Mutations in a nanobody against a bacterial AbiEi antitoxin

The target is a bacterial transcriptional regulator, the AbiEi antitoxin of a type IV toxin-antitoxin system.

Target sequence: MLVRELITAMDRWDKAGIWAYSLNTLRLLFPENERAMLKALARHERAGLITHVARGLYVNPRARSMPPDALNALVPFLRPWDFNYLSLESALSEAGWISQIPSRLTMMTTGRSQTFETPYGTLEFVHTAQRPDKLRSDLIFDARRELAVATPARALRDLKRVGRNLDLVTLHGNQNAPTHTH

Starting nanobody, numbered sequentially along the chain rather than by an antibody scheme: EVQLVESGGRLVRTGGSLRLSCAASGYDFWTRPMGWFRQAPGKEREVVAAASLNGLTAWYADSVKGRFTISRDNAKNTVYLQMNSLKPEDTAVYYCARLPGPWSPNFKPDSADYWGQGTQVTVSS

The two are predicted to dock like this:
């Protein structure tokens, strides 16, 4: 596809709230074979017109419809068929149980463990064998991000199972209010 | 208990359009992918379309690509199938189904664990 064709299409999609595209979606809209499509997309990516996030996933980097929390918004595109929830260091940091700001977004997933390096940051998915129906009371749905978020207690249990960064945790959920002795 | 209730099936002419709805209850709707299946007389049930947990990704059988659109509204616990450019071969009972997570189109057609009772779609010449 030509630059003008791509920009015109992306602007129309952005007005409809669509800022992310699969390669299959792009092939339906532009009559090119896959090899030619990939070459065109690579050229346009080098020109900064479209951003390659992961295999077969592209975003309009100038879209007004892209959420401010782009890394969170990529979760359902990267793992559309798995149940995912924010946990581990990211969930603990948000709850104040870890004082450091994590360098990545950490998720548990019913899919395979995988880490994605994207232009918007690093997304880490860690496999859990636990069933979503068994996790229901341990999760809170965050309507703003449209993501399930682990309670601090669940996130700590997940972190213990992974076996890392436990020395960073203050265990706020297990501490009684300070009591003055004597 | 899990319940899936389809509606919207009716008689339509070739080239017509129809929208099916499925109301879900009895579980956390947003925790599972959802699918539409169909069964024509004398044929096996086949997957037509599937929607991801958040509804942002869809899968379609080749026979309906470009004509059917699956969508879901997690706030209303409802999944939809918009069917356009209908053909006589689209005549079938259409079923809403809850899919396993994780789900793959390579799974057997009977991989769903709950089904609605179905809604009849008939496409006439």
């Amino acid at each position: 596809m030509l630059v003008r064709e791509l920009i015109t299409a992306m602007d129309r999609w952005d007005k409809a709230g669509i800022w992310a595209y699969s390669l299959n979606t792009l092939r339906l809209l532009f009559p090119e074979n896959e090899r030619a499509m990939l070459k065109a997309l690579a050229r346009h990516e080098r020109a900064g017109l479209i951003t390659h996030v992961a295999r077969g996933l592209y975003v309009n980097p100038r879209a007004r419809s892209m959420p401010p929390d782009a890394l969170n918004a990529l979760v359902p595109f990267l793992r559309p068929w798995d149940f995912n929830y924010l946990s581990l260091e990211s969930a603990l940091s948000e709850a104040g149980w870890i004082s450091q700001i994590p360098s990545r977004l950490t998720m548990m997933t019913t899919g395979r463990s995988q880490t994605f390096e994207t232009p918007y940051g690093t997304l880490e998915f860690v496999h859990t064998a636990q069933r979503p129906d068994k996790l229901r009371s341990d999760l809170i749905f965050d309507a703003r991000r449209e993501l399930a978020v682990a309670t601090p207690a669940r996130a700590l249990r997940d972190l213990k199972r992974v076996g890392r960064n436990l020395d960073l945790v203050t265990l706020h959920g297990n501490q009684n209010a300070p009591t003055h002795t004597h | 208990e899990v319940q899936l209730v389809e509606s919207g099936g009716r008689l339509v002419r070739t080239g017509g359009s129809l929208r099916l709805s499925c109301a879900a209850s009895g579980y956390d709707f947003w925790t599972r992918p959802m699918g539409w299946f169909r069964q024509a007389p004398g044929k096996e049930r086949e997957v037509v379309a599937a929607a991801s947990l958040n509804g942002l990704t869809a899968w379609y059988a080749d026979s309906v690509k470009g004509r059917f659109t699956i969508s879901r509204d997690n706030a209303k616990n409802t999944v939809y199938l918009q069917m356009n450019s209908l053909k006589p071969e689209d005549t079938a009972v259409y079923y809403c189904a809850r899919l396993p997570g994780p789900w793959s189109p390579n799974f057997k057609p009977d991989s769903a664990d709950y089904w609605g009772q179905g809604t009849q779609v008939t496409v006439s010449s």

Every structure and binding effect described here is predicted by computation, not measured.

1. What does T31D do in the nanobody's CDR1? In the starting design, which serves as the first reference, Thr31 rests against Phe83 in a loop of the target. Predicted binding is reduced, and Thr31 stays. The variant cannot be placed on the target with confidence, so there are no new contacts to inspect. A likely reason is that threonine offers the aromatic ring a methyl group, whereas aspartate brings a charge that is costly to take out of water.

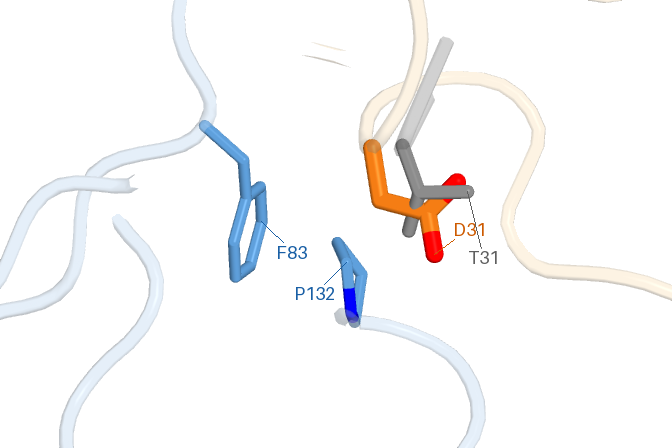
T31D beside target Phe83 and Pro132, with the old side chain in gray, the new one in orange and the target's residues in blue. The close-ups each come from a single predicted structure, whose polar contacts are dashed; the text counts only contacts that most of the models share.

2. How does the double mutation R32Y/P102G fare? The nanobody's Arg32, in CDR1, has no steady partner on the target, and its Pro102, in CDR3, leans on target Thr110. The pair is computed to be highly favorable, and this variant becomes the reference. Tyr32 lies against Pro132 and hydrogen-bonds to Asp133, both in a target helix, while Gly102 only grazes target Asp82 and Thr110. Tyrosine seems well suited to a patch that is part nonpolar and part polar, and glycine may let CDR3 take a shape that proline forbids. Since the mutations arrive together, this variant cannot divide the credit between them.

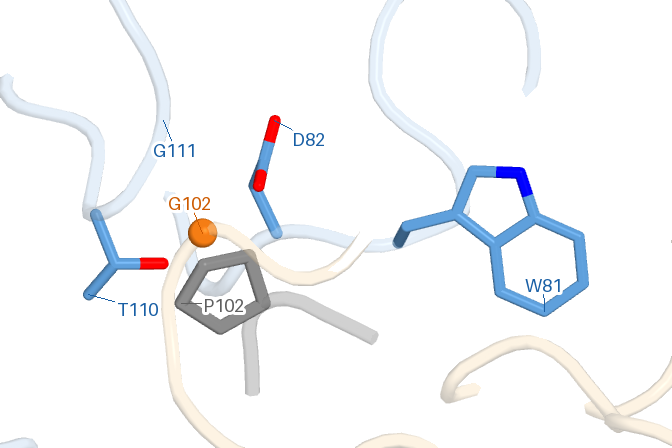
P102G with target Trp81, Asp82, Thr110 and Gly111.

3. What happens when W103D trades a large aromatic side chain in CDR3 for a small acid? The nanobody's Trp103 sits against Trp81 in a target loop. The mutation is predicted to be roughly neutral, so the reference keeps Trp103. The contacts nevertheless change a great deal. Asp103 forms salt bridges with target Arg79 and Arg112, lies against Gly111 and Arg112, and hydrogen-bonds to the Arg112 backbone, while its own backbone bonds to target Asp82. The nanobody's Phe107 also comes to touch Trp81. These gains are plausibly offset by the loss of the tryptophan contact and by the nearby negative charge of Asp82.

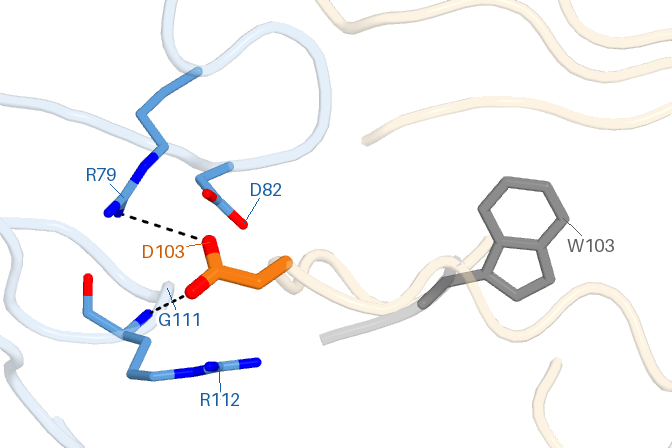
W103D with target Arg79, Asp82, Gly111 and Arg112, the old binder laid onto the new pose.

4. What is the effect of L53K in CDR2? The nanobody's Leu53 nestles against target Trp81, Asp82 and Phe83, and its backbone hydrogen-bonds to that of target Pro80. Predicted binding is greatly reduced, and the mutation is dropped. No reliable bound arrangement emerges for the variant. Lysine might look like a partner for Asp82, but that acid is flanked by aromatic residues, and the site probably depends on the compact, nonpolar shape of leucine.

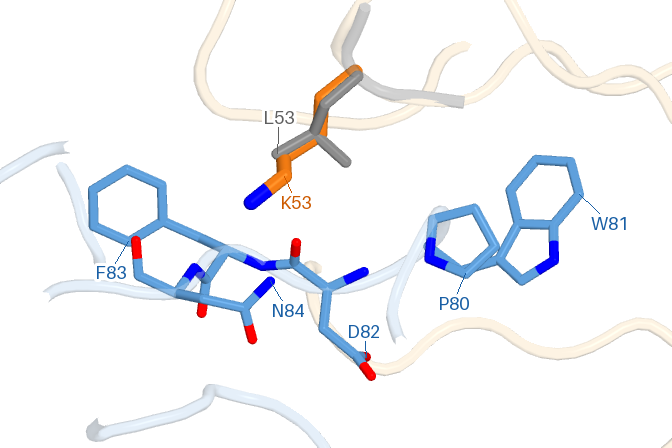
L53K with target Pro80, Trp81, Asp82, Phe83 and Asn84, the variant laid onto the earlier design's pose.

5. How does CDR3 respond to G101P? The nanobody's Gly101 makes only glancing contact with target Thr110. The mutation is predicted to be beneficial, and it joins R32Y/P102G in the reference. Pro101 presses against target Thr110 and Arg131, and the nanobody's Tyr32 gains closer contact with target Asp133. The proline ring likely fills space that glycine leaves empty, and it may also stiffen the loop in a shape that suits the target.

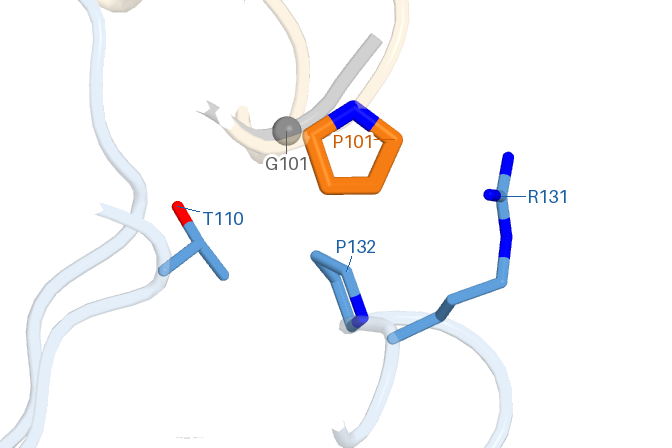
G101P with target Thr110, Arg131 and Pro132.

6. What comes of S52W in CDR2? The nanobody's small Ser52 lies directly against target Pro80 and Trp81. This change is computed to be highly unfavorable, and the reference keeps its serine. The variant has no trustworthy modelled complex. The simplest inference is that serine already takes up the available room, so a bulky indole ring would hold CDR2 away from the target loop.

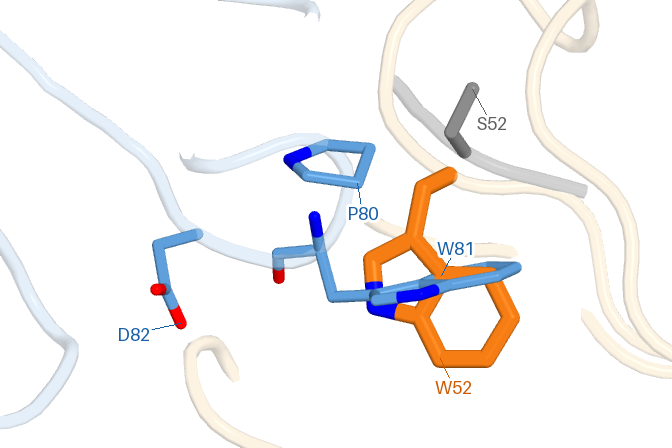
S52W with target Pro80, Trp81 and Asp82, the variant laid onto the earlier design's pose.

7. What does lengthening an acidic side chain with D113E do? The nanobody's Asp113, near the end of CDR3, forms a salt bridge with Arg131 in a target loop. Predicted binding is essentially unchanged, and Asp113 remains. Glu113 makes the same salt bridge. Glutamate and arginine are both flexible, so the pair can presumably absorb an extra methylene group while keeping the charges together.

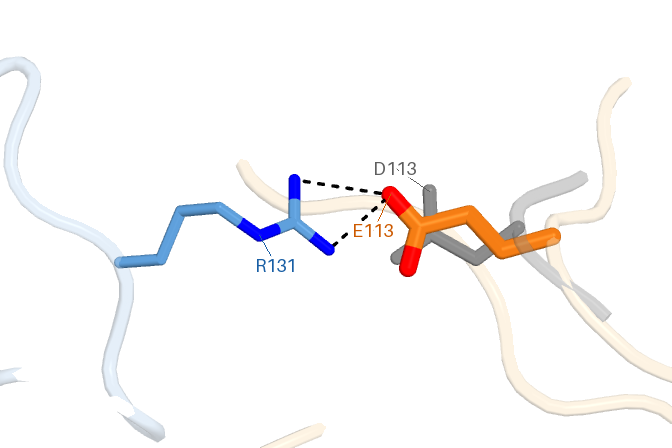
D113E with target Arg131.

8. How does L53K behave now that the reference carries Pro101? The nanobody's Leu53 still contacts target Trp81, Asp82 and Phe83, with its backbone hydrogen bond to Pro80 in place. The mutation is again predicted to be strongly deleterious, and Leu53 stays. As before, the variant's position on the target is uncertain. The repeat suggests a local mismatch between lysine and this site, which the change in CDR3 does not relieve.

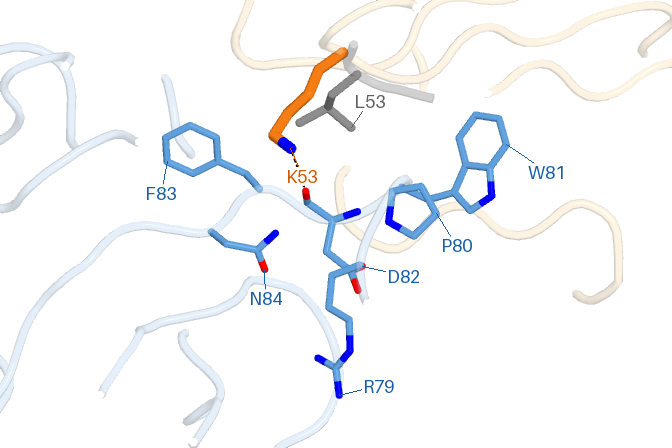
L53K with the target stretch from Arg79 to Asn84.

9. What follows when D113G removes a CDR3 side chain altogether? In the reference, the nanobody's Asp113 pairs with target Arg131. Predicted binding is sharply reduced, so the mutation is not kept. Gly113 has no lasting contact with the target, and the interface shifts elsewhere. The nanobody's Thr31, Pro101 and Pro105 lose touch with target Pro132, Arg131 and Trp81, respectively. New contacts appear, including nanobody Leu56 against target Phe77 and a backbone hydrogen bond between Gly102 and target Trp81, but they do not compensate. Since glutamate is tolerated here, the missing negative charge is the likely cause, perhaps compounded by a looser backbone.

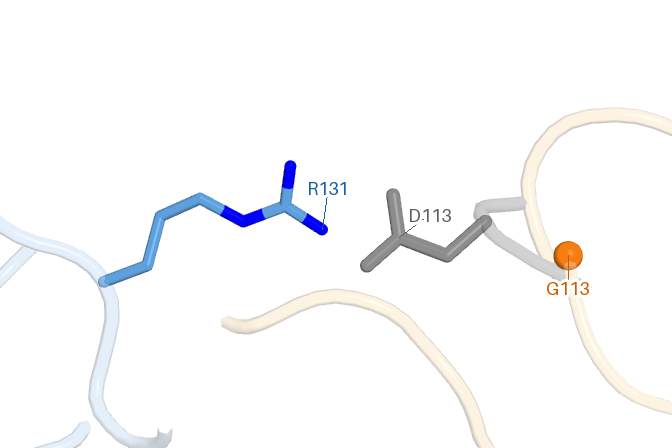
D113G with target Arg131.

10. How does S52M, with its flexible, unbranched side chain, fare in CDR2? The nanobody's Ser52 adjoins target Pro80 and Trp81. Methionine is computed to be very unfavorable, and the reference stands. No dependable placement on the target is found. Tryptophan and methionine differ in shape and flexibility, but both are much larger than serine, which points to a lack of space. Both also lack its hydroxyl group, so a role for that group cannot be excluded.

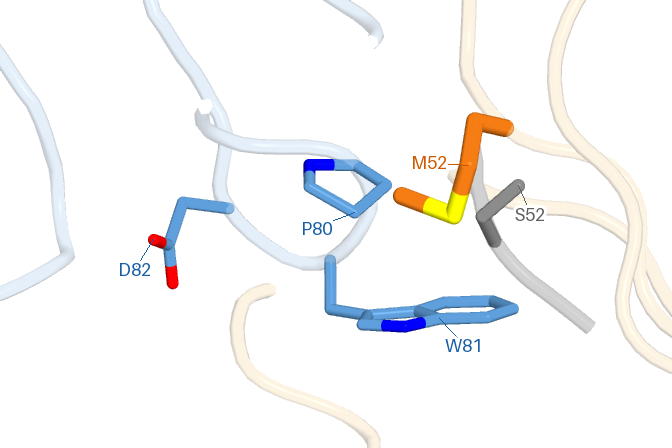
S52M with target Pro80, Trp81 and Asp82.

11. What is the result of P33E in CDR1? The nanobody's Pro33 is one of the residues gathered around target Trp81. The prediction is that this mutation is severely deleterious, and Pro33 is retained. The modelled complex is too uncertain to show what Glu33 touches. Glutamate probably puts a charge where the tryptophan favors a nonpolar neighbor, and it also removes proline's restraint on the backbone right beside the nanobody's Tyr32.

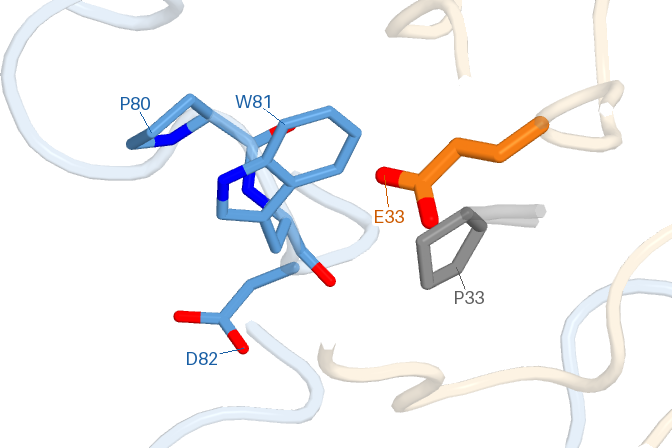
P33E with target Pro80, Trp81 and Asp82.

12. What does W103D do in a reference that includes Pro101? The nanobody's Trp103 still rests on target Trp81. This time predicted binding is improved, and the variant becomes the reference. Asp103 again forms salt bridges with target Arg79 and Arg112, touches Gly111 and hydrogen-bonds to the Arg112 backbone. Its own backbone bonds to target Asp82, whose like charge remains close. Nearby, the nanobody's Pro101 exchanges target Arg131 for Asp82 and Phe83, and Tyr32 adds a hydrogen bond to the backbone of target Asp133. Only G101P separates this design from variant 3, so the proline may shape CDR3 in a way that lets the salt bridges pay off. A mutation's predicted value can depend on its neighbors.

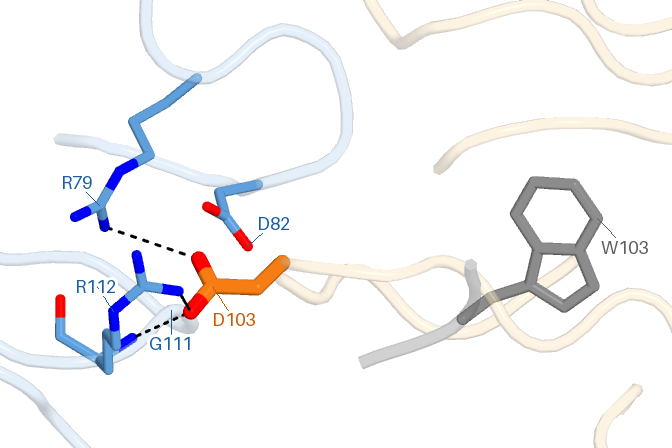
W103D with target Arg79, Asp82, Gly111 and Arg112, the old binder superimposed on the new pose.

13. What happens when Y32R restores the starting residue in CDR1? The nanobody's Tyr32 lies against target Pro132 and Asp133, hydrogen-bonding to both the side chain and the backbone of the latter. The reversal is computed to be unfavorable, and Tyr32 stays. Arg32 makes none of those contacts and brings its positive charge close to target Arg131. The nanobody also loses a salt bridge from Arg98 to target Asp133 and a backbone hydrogen bond from Gly102 to target Asp82. This variant isolates position 32 and shows that tyrosine contributes in its own right, probably by fitting the helix while avoiding charge repulsion. The separate effect of P102G remains unknown.

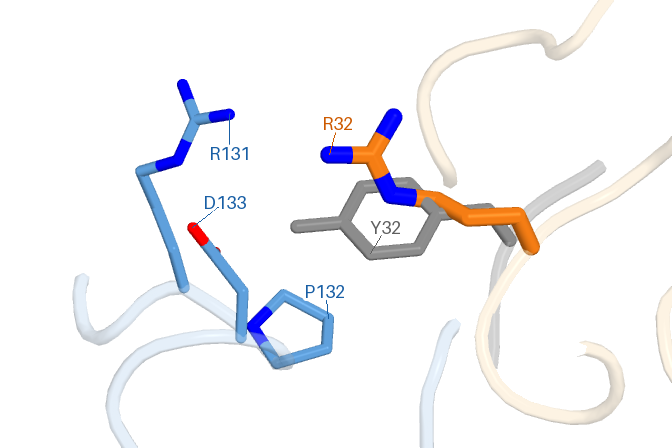
Y32R with target Arg131, Pro132 and Asp133.

14. How does Y27G in CDR1 affect the design? The nanobody's Tyr27 only brushes Asp133 and Arg136 on the target helix. Predicted binding is reduced, and the reference keeps the tyrosine. Gly27 retains a faint contact with Arg136, and the nanobody's Pro101 loses its contact with target Phe83. These small changes do not readily explain the result. The ring may support the shape of CDR1, which glycine would leave more mobile.

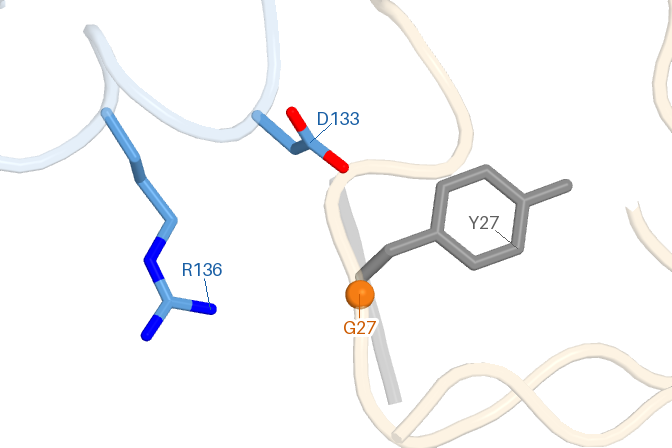
Y27G with target Asp133 and Arg136.

15. What does L53F, a swap between hydrophobic side chains, do in CDR2? The nanobody's Leu53 sits against target Trp81, Asp82 and Phe83. Phenylalanine is predicted to be strongly deleterious and is not adopted. Phe53 touches the same target residues, so the local contacts do not account for the drop. Farther away, the nanobody's Thr31 parts from target Pro132, and Arg98 loses its salt bridge with target Asp133, though it also escapes the like charge of Arg131. The larger, flatter ring may nudge the nanobody out of alignment with the helix. Together with the lysine variants, this suggests that the site selects for leucine's shape as well as its nonpolar character.

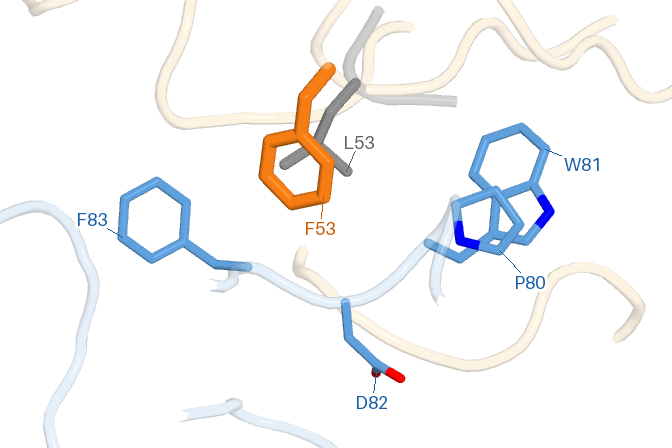
L53F with target Pro80, Trp81, Asp82 and Phe83.

The best design of the series is variant 12, which carries R32Y/G101P/P102G/W103D. Its predicted binding is greatly improved over the start, and its interface is modelled with confidence.

Final sequence: EVQLVESGGRLVRTGGSLRLSCAASGYDFWTYPMGWFRQAPGKEREVVAAASLNGLTAWYADSVKGRFTISRDNAKNTVYLQMNSLKPEDTAVYYCARLPPGDSPNFKPDSADYWGQGTQVTVSS

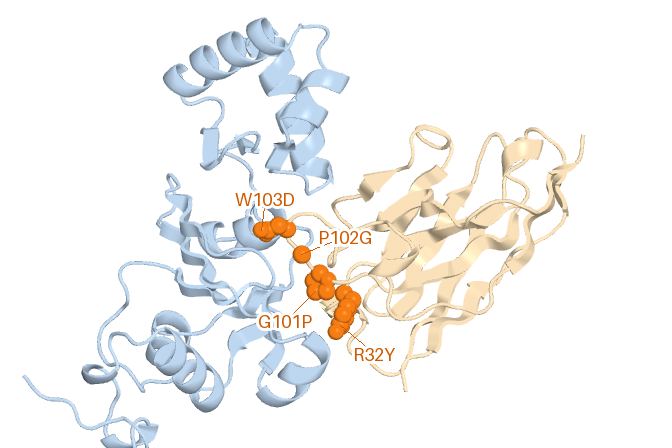
The whole final complex, with the target in pale blue, the nanobody in pale orange and the side chains that differ from the start as orange spheres.

The predictions favor a binder that fits closely around the target loop from Pro80 to Phe83. Target Trp81 is surrounded by the nanobody's Pro33, Ala50, Ser52, Leu53, Thr57, Trp59, Pro105 and Phe107, while target Phe83 meets Trp30, Thr31, Leu53 and Pro101. Among the residues compared, this surface prefers threonine at binder position 31, proline at 33, a small serine at 52 and leucine at 53.

Around that core, the predictions favor polar partners matched to the target's charges. Binder position 32 suits a tyrosine that can lie against target Pro132 and hydrogen-bond to Asp133. Position 113 calls for an acid, either aspartate or glutamate, opposite target Arg131. In CDR3, the run of Pro101, Gly102 and Asp103 brings a negative charge to target Arg79 and Arg112, with a computed benefit seen only when Pro101 is present. The nanobody's Asp28 also pairs with target Arg136, and Trp30 reaches the target strand residues Phe141 and Ala148, although no variant tests either position.

The changes to avoid, as far as predicted binding goes, are acids at binder positions 31 and 33, bulk at 52, lysine or phenylalanine at 53, arginine at 32, and glycine in place of Tyr27 or Asp113.